Interviewer: The site has a phenylalanine on a strand, with arginines nearby. It belongs to an acetyl-CoA sensor PanZ family protein from Halomonas.

The target sequence is: MPVTLQHVDQTRWTQDPQARHDLIRIYRDADPACLAPEAAEAFVAEHLRAGNGFACALFNARLLGAVAVTSTADGTWQLSHLCVRAETRGRGVATRLLALVAADARTRAHRRLGVASPTSAEGALYARLGHEVDGDGRVLTGTPEEAP

The starting minibinder is: MALSPELREDLEVYVRGLRIVARHSPNPDIRASAREHLAEIAAASEEELEALVRSDAFEAAMHLVLDSLEDIGADPALRAKIEERLRERARRR

The two are predicted to dock like this:
Amino acid sequence: MPVTLQHVDQTRWTQDPQARHDLIRIYRDADPACLAPEAAEAFVAEHLRAGNGFACALFNARLLGAVAVTSTADGTWQLSHLCVRAETRGRGVATRLLALVAADARTRAHRRLGVASPTSAEGALYARLGHEVDGDGRVLTGTPEEAP
Amino acid sequence: MALSPELREDLEVYVRGLRIVARHSPNPDIRASAREHLAEIAAASEEELEALVRSDAFEAAMHLVLDSLEDIGADPALRAKIEERLRERARRR
Repeated sequence: MPVTLQHVDQTRWTQDPQARHDLIRIYRDADPACLAPEAAEAFVAEHLRAGNGFACALFNARLLGAVAVTSTADGTWQLSHLCVRAETRGRGVATRLLALVAADARTRAHRRLGVASPTSAEGALYARLGHEVDGDGRVLTGTPEEAP
Repeated sequence: MALSPELREDLEVYVRGLRIVARHSPNPDIRASAREHLAEIAAASEEELEALVRSDAFEAAMHLVLDSLEDIGADPALRAKIEERLRERARRR
């Protein structure tokens, strides 16, 4: 099953109506366990307008999961609002997306991954992927827990 | 192995949806993805189809075809059938 990583920045948001549509739908129709933003389109637009981005799970030419990414001055990608479509088998896609993001951060972008103040649903997922506490946040180790 | 009647129905509604998406989606990548999947299904053995239709990947693909049909505004009766098949799959889990 080829789930691949697609980054959505302001440029892609502007130039790719399908990615825009899918990204809004991910947050609008998110699994109830996700902390979904109050207004999906406004959240995505503002996050991108601020110069930030989303890492998305691309499957069959459509996005079905996303995590918001903020770059910090210390070279960390801070992750927030990890959501997948409620109708999919959520944890499998979310786990795969985080693995792809971790690999991309380490090998291509040379960035650490951080999670500040995760929701309890995110916390459970991040715990399965291995992490360290760093101050008030969590830093993913980049080595997923062995899965069944 | 032969597809059970339930799994064959799942495949049939998916293929019907893919044909519409391949012809009518305004997005060329989505049209190309739909055409590729139709070709793969046409070339697959009964064993390969059974494994495909049982998979979580296939269920996700059914949801995406439903989304694509909704985006096109196409075939409400087929969309209802796909929704029914997805509910039936959820009950089996």

How do we judge a mutation?

Designer: Structures and outcomes alike come from computation, with no lab measurement. Each mutant is compared with the working design, the best so far. Mutations are always in the binder, whose second and fourth helices face the site.

Interviewer: What about glutamine in place of Asp29?

Designer: Asp29, in the second helix, only grazes the target's Ala61. The modelled interaction gets much weaker, and no reliable bound arrangement emerges. So faint a contact does not explain the loss.

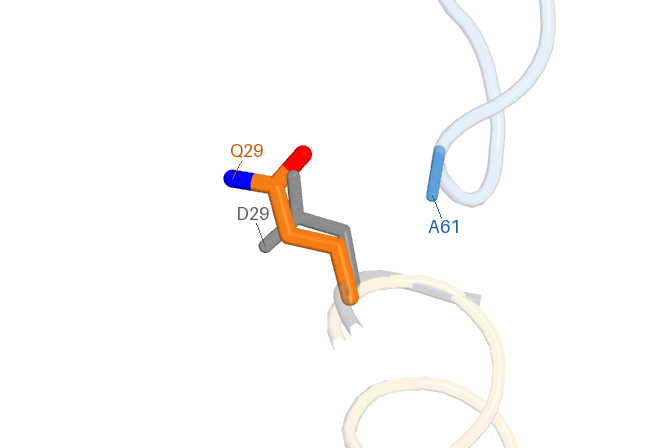
Glutamine in place of Asp29, overlaid on the earlier design's pose near target Ala61, with the old side chain gray, the new one orange and target residues blue. Only one of the repeated predictions is pictured each time, with dashes for its possible hydrogen bonds; the discussion ignores those that don't recur across predictions.

Interviewer: And proline in place of Ala57?

Designer: Ala57, in the fourth helix, brushes the target's Phe59. The predicted effect is negative. Proline does rest against that ring, but the binder's Asp71 stops packing against target His21. Proline lacks a backbone hydrogen-bond donor, so it may shift the helix.

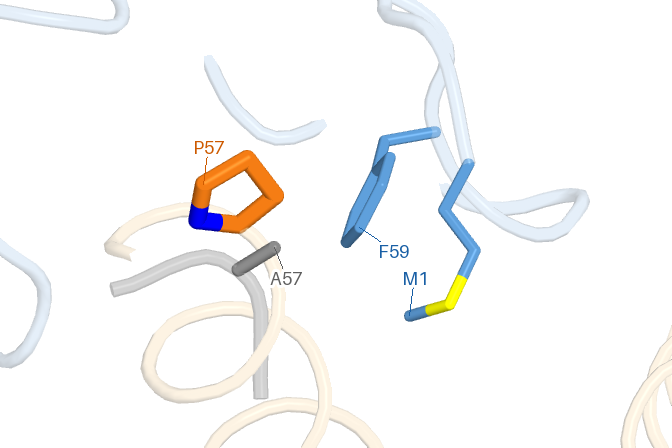
Proline in place of Ala57, with target Met1 and Phe59.

Interviewer: What does phenylalanine in place of the binder's Leu64 do?

Designer: That leucine, also in the fourth helix, nestles against the target's Phe59, Arg62 and Leu64. The mutation is predicted to weaken binding greatly. The model cannot place the binder with confidence, perhaps because a broad, rigid ring fits poorly there.

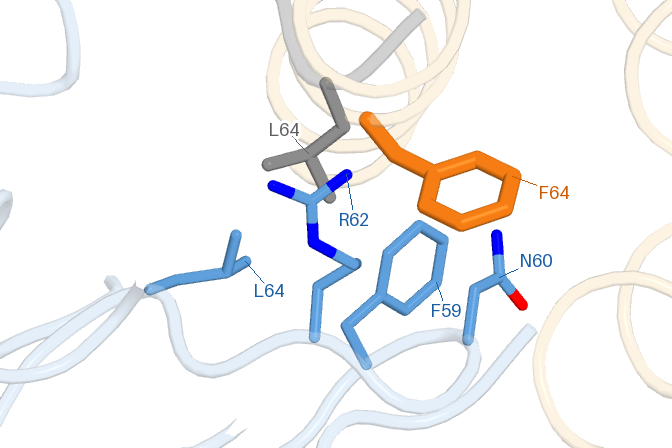
Phenylalanine in place of binder Leu64, with target Phe59, Asn60, Arg62 and Leu64.

Interviewer: Take leucine in place of Asp56, with glycine in place of Asp71.

Designer: Both lie in the fourth helix. Asp56 has no lasting target contact, while Asp71 packs against and hydrogen-bonds to target His21 and forms salt bridges with target Arg25 and Arg62. The pair is expected to hurt. Leucine reaches the target's Arg91, but glycine holds nothing. The binder's Asp67 picks up the bond to His21, though it also nears the like-charged target Asp22. Lost salt bridges are a plausible cause, but the mutations cannot be separated.

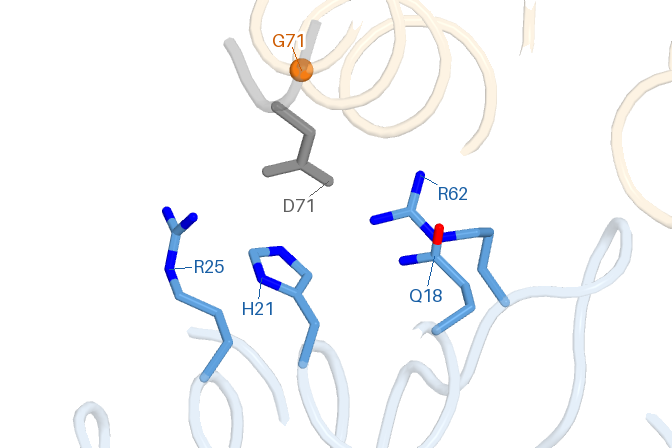
Glycine in place of Asp71, with target Gln18, His21, Arg25 and Arg62.

Interviewer: How about glutamine in place of Ser68?

Designer: Ser68, on the same helix, hydrogen-bonds to the target's Arg62. The predicted effect is strongly negative, leaving no dependable model of the complex. Glutamine can hydrogen-bond too, but it may be too long for this spot.

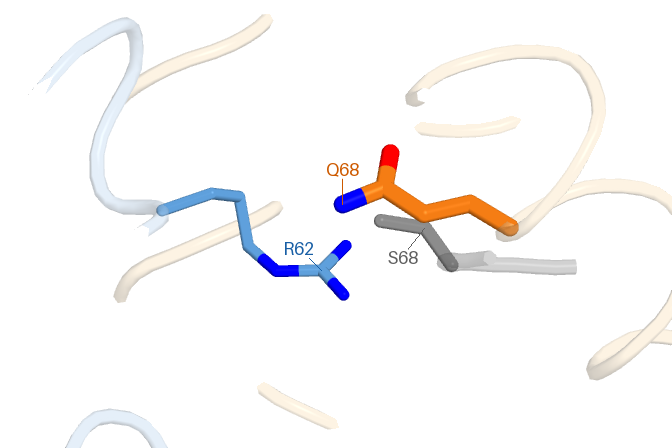
Glutamine in place of Ser68, with target Arg62.

Interviewer: And asparagine in place of Asp67?

Designer: Its neighbor Asp67 lies against target Arg25 and forms salt bridges with it and with target Arg85. The modelled interaction gets far weaker, and the binder's position becomes uncertain. Asparagine keeps roughly the shape but drops the charge, which suggests these arginines need a negative partner.

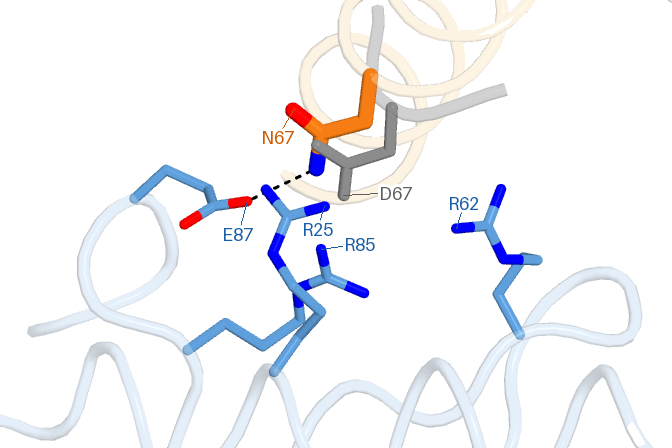
Asparagine in place of Asp67, with target Arg25, Arg62, Arg85 and Glu87.

Interviewer: What happens with glycine in place of the binder's Ala61?

Designer: That alanine presses on the target's Phe59 from the fourth helix. Removing its methyl group is expected to hurt a great deal. Glycine only skims target Phe59 and Asn60, and the binder's Asp71 loses hold of target His21. The methyl probably fills a snug space, and glycine may also loosen the helix.

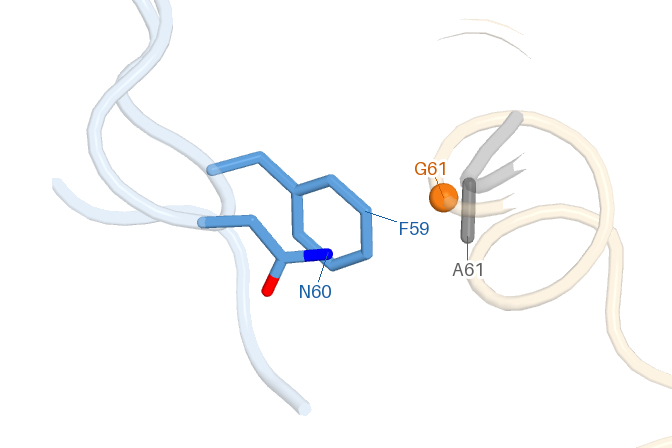
Glycine in place of binder Ala61, with target Phe59 and Asn60.

Interviewer: Consider methionine in place of the binder's Leu64, with tyrosine in place of Asp71.

Designer: The leucine contacts target Phe59, Arg62 and Leu64, and the aspartate holds target His21, Arg25 and Arg62. Together the mutations are predicted to weaken binding sharply. No convincing complex forms. Losing the leucine's branched shape, the aspartate's charge or both could be responsible.

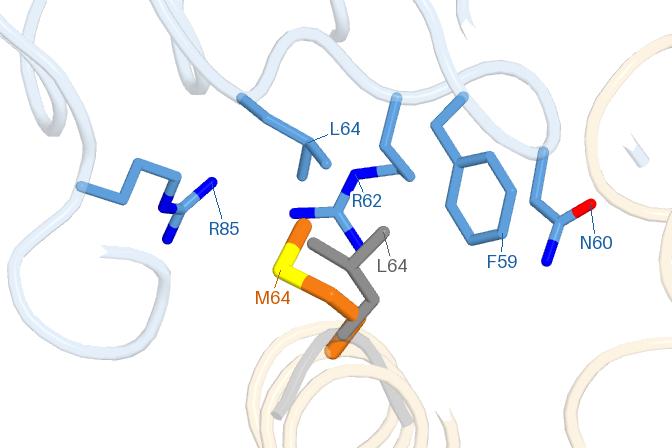
Methionine in place of binder Leu64, with target Phe59, Asn60, Arg62, Leu64 and Arg85.

Interviewer: And asparagine in place of Asp56, with valine in place of Ser68?

Designer: Asp56 has no steady partner on the target, whereas Ser68 bonds to target Arg62. The predicted effect is heavily negative, with no trustworthy placement of the binder. Valine has no hydroxyl to make that bond, which makes it the likelier cause, though this mutant does not isolate it.

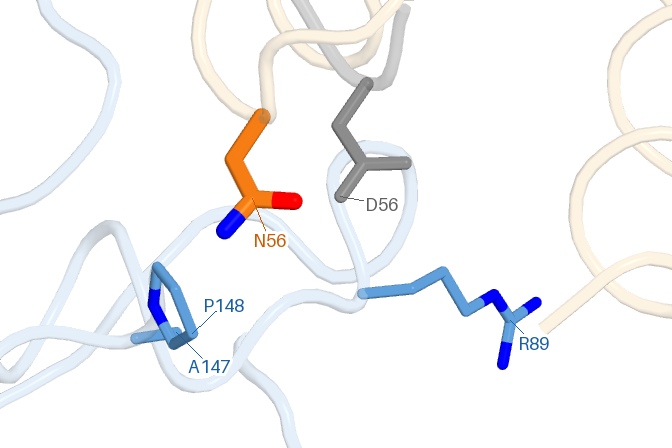
Asparagine in place of Asp56, with target Arg89, Ala147 and Pro148.

Interviewer: What about tyrosine in place of Ser25, with asparagine in place of Ser33?

Designer: Ser25 sits in a loop without a lasting target contact, and Ser33, in the second helix, just reaches target Asn60 and Ala61. The modelled interaction gets stronger, and this mutant becomes the working design. Tyrosine lies against the target's Gln18 and hydrogen-bonds to it, while asparagine settles onto target Asn60 and Ala61. The binder's Ile30, Ala57 and Ala60 also gain packing against target Ala61, Pro2 and Met1, respectively. The larger polar side chains seem to bridge gaps the serines leave, but neither can take sole credit.

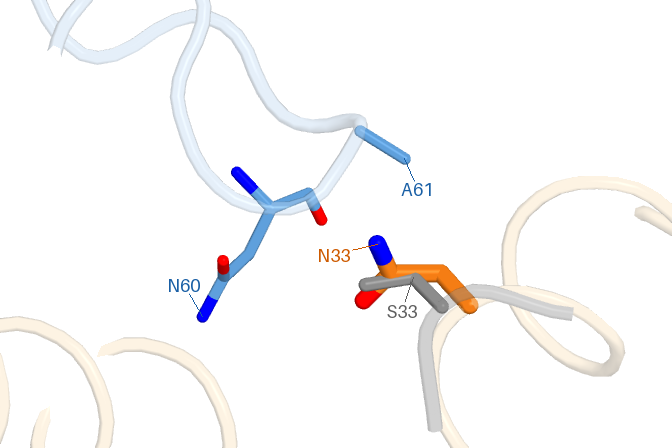
Asparagine in place of Ser33, with target Asn60 and Ala61.

Interviewer: From that working design, what does proline in place of Asp71 do?

Designer: Asp71 still engages the target's His21, Arg25 and Arg62. Proline is expected to hurt badly, and the model finds no secure way to seat the binder. The charge is gone, as with glycine and tyrosine here, and proline may distort the helix as well.

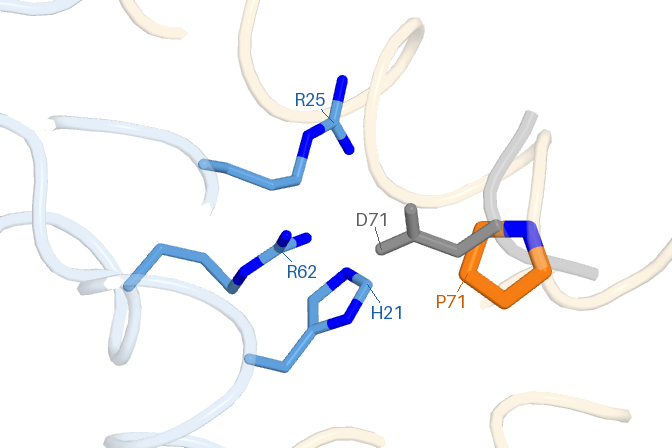
Proline in place of Asp71, overlaid on the earlier design's pose, with target His21, Arg25 and Arg62.

Interviewer: Take lysine in place of Glu59, with asparagine in place of the binder's Leu64.

Designer: In the working design, Glu59 of the fourth helix rests on target Arg91 and forms a salt bridge with it. The leucine contacts target Phe59, Arg62 and Leu64. The modelled interaction gets much weaker. Lysine finds no steady partner. Asparagine stays against Arg62 and bonds to the backbone of Phe59, but loses the hydrophobic packing, and the binder's His37 loses its hydrogen bond to target Asn60. Reversing a charge and putting a polar group on an oily patch could each contribute.

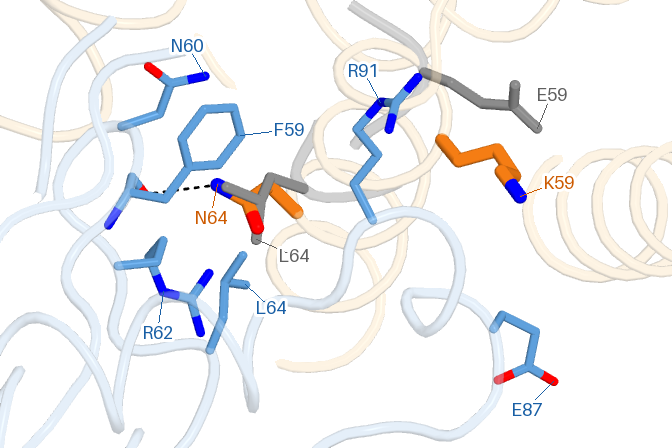
Asparagine in place of binder Leu64 and lysine in place of Glu59, with target Phe59, Asn60, Arg62, Leu64, Glu87 and Arg91.

Interviewer: And glutamate in place of Ile30?

Designer: Ile30, in the second helix, fits against the target's Gln18, Ala61 and Arg62. Binding is predicted to weaken severely, with no credible bound structure. An acid near an arginine can look attractive, but this position probably needs nonpolar bulk, and burying a charge is costly.

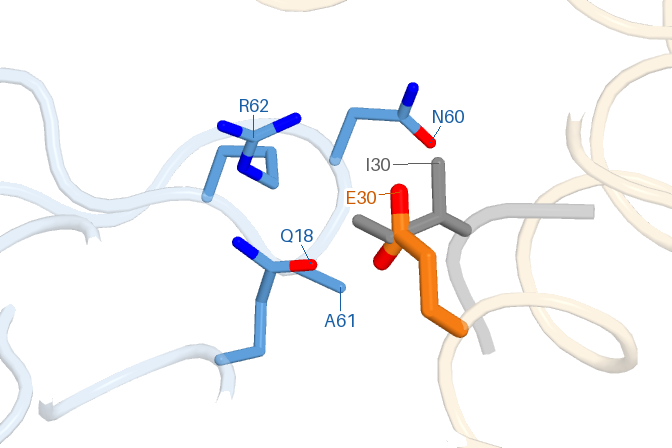
Glutamate in place of Ile30, with target Gln18, Asn60, Ala61 and Arg62.

Interviewer: How about proline in place of Ala60, with phenylalanine in place of the binder's Leu64?

Designer: Ala60, in the fourth helix, touches target Met1 and Phe59, and the leucine sits against target Phe59, Arg62 and Leu64. The predicted effect is strongly negative. Proline keeps only the Phe59 contact. The new ring lies on target Asn60 and Arg62, off the hydrophobic patch. Phenylalanine alone is already very unfavorable in the starting design, so proline's share is unclear.

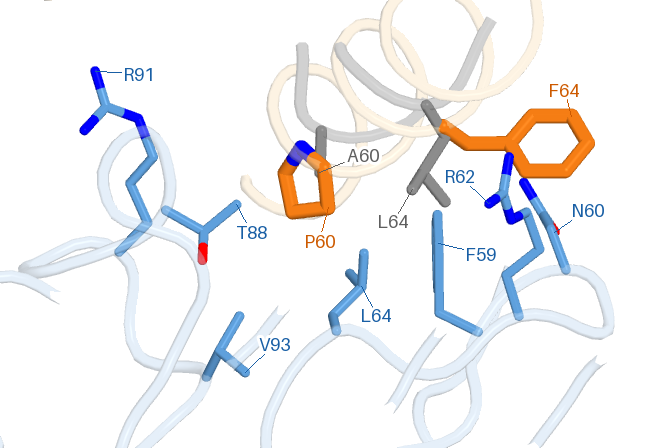
Phenylalanine in place of binder Leu64 and proline in place of Ala60, with target Phe59, Asn60, Arg62, Leu64, Thr88, Arg91 and Val93.

Interviewer: What about arginine in place of Tyr25?

Designer: From its loop, Tyr25 packs against and hydrogen-bonds to the target's Gln18. The modelled interaction gets far weaker, and the binder has no well-defined position. The aromatic ring may matter, or an added positive charge may be unwelcome at such an arginine-rich site.

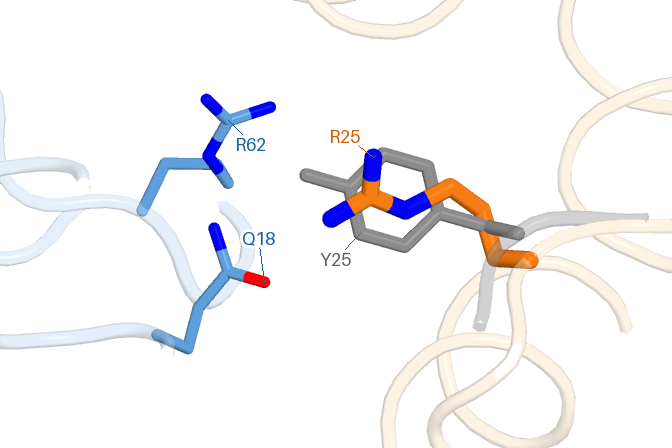
Arginine in place of Tyr25, overlaid on the earlier design's pose, with target Gln18 and Arg62.

Interviewer: And isoleucine in place of Asn33?

Designer: Asn33 rests on the target's Asn60 and Ala61. This mutation is expected to hurt considerably. Isoleucine keeps only the Asn60 contact. The binder's Tyr25 and Ile30 stop packing against target Gln18, and its His37 loses the bond to Asn60. A branched, nonpolar side chain may sit awkwardly on this target loop and displace its neighbors.

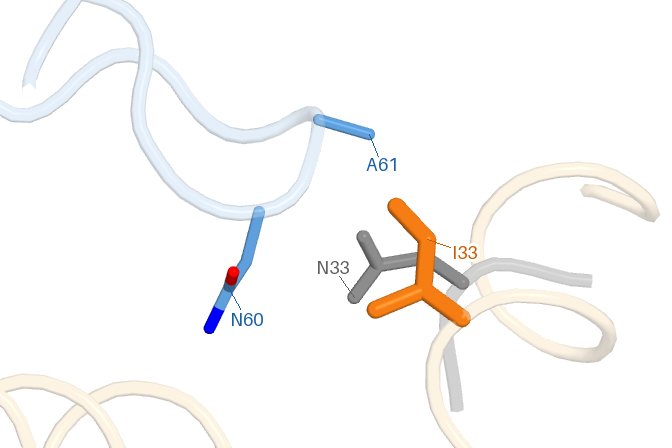
Isoleucine in place of Asn33, with target Asn60 and Ala61.

Interviewer: What does phenylalanine in place of His63 do?

Designer: His63, in the fourth helix, leans on the target's Glu87 and hydrogen-bonds to its backbone. The mutation is predicted to strengthen binding and is carried forward. Phenylalanine gives up the hydrogen bond but spreads across target Arg85, Glu87 and Thr88. The binder's Asp67 gains a salt bridge to target Arg62, while its Glu70 loses one to target Arg25. Broader packing against the nonpolar parts of those side chains probably outweighs the losses.

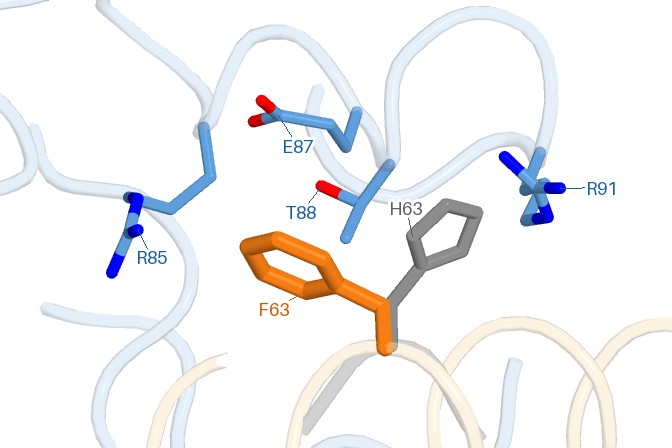
Phenylalanine in place of His63, with target Arg85, Glu87, Thr88 and Arg91.

Interviewer: Which design is best overall?

Designer: That mutant, carrying Tyr25, Asn33 and Phe63. Its interface is modelled with confidence, and it is predicted to bind far more strongly than the starting design.

Its sequence is: MALSPELREDLEVYVRGLRIVARHYPNPDIRANAREHLAEIAAASEEELEALVRSDAFEAAMFLVLDSLEDIGADPALRAKIEERLRERARRR

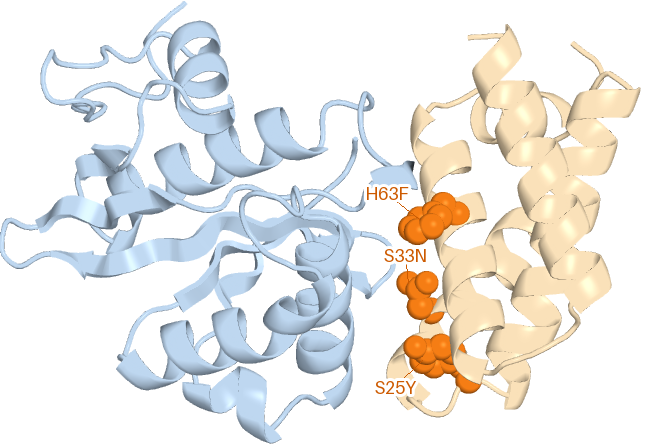
The final complex, with the target pale blue, the binder pale orange and the side chains that differ from the start as orange spheres.

Interviewer: So what does this target want from a binder?

Designer: The predictions favor a close nonpolar fit around the target's Phe59, supplied by the binder's Leu64 and its small Ala60 and Ala61. They favor negative charge at binder positions 67 and 71, facing the target's cluster of Arg25, Arg62 and Arg85, with a small hydrogen-bonding serine at 68. Around that core, they favor the binder's Ile30 against target Gln18, Ala61 and Arg62, its Tyr25 on Gln18, its Asn33 on the loop at target Asn60, and its Phe63 across target Arg85, Glu87 and Thr88.

They argue against removing those negative charges, adding bulk at binder positions 64 or 68, placing a charge at 25 or 30, and putting proline or glycine into the fourth helix. Even the binder's Asp29, which hardly reaches the target, is best kept in these predictions.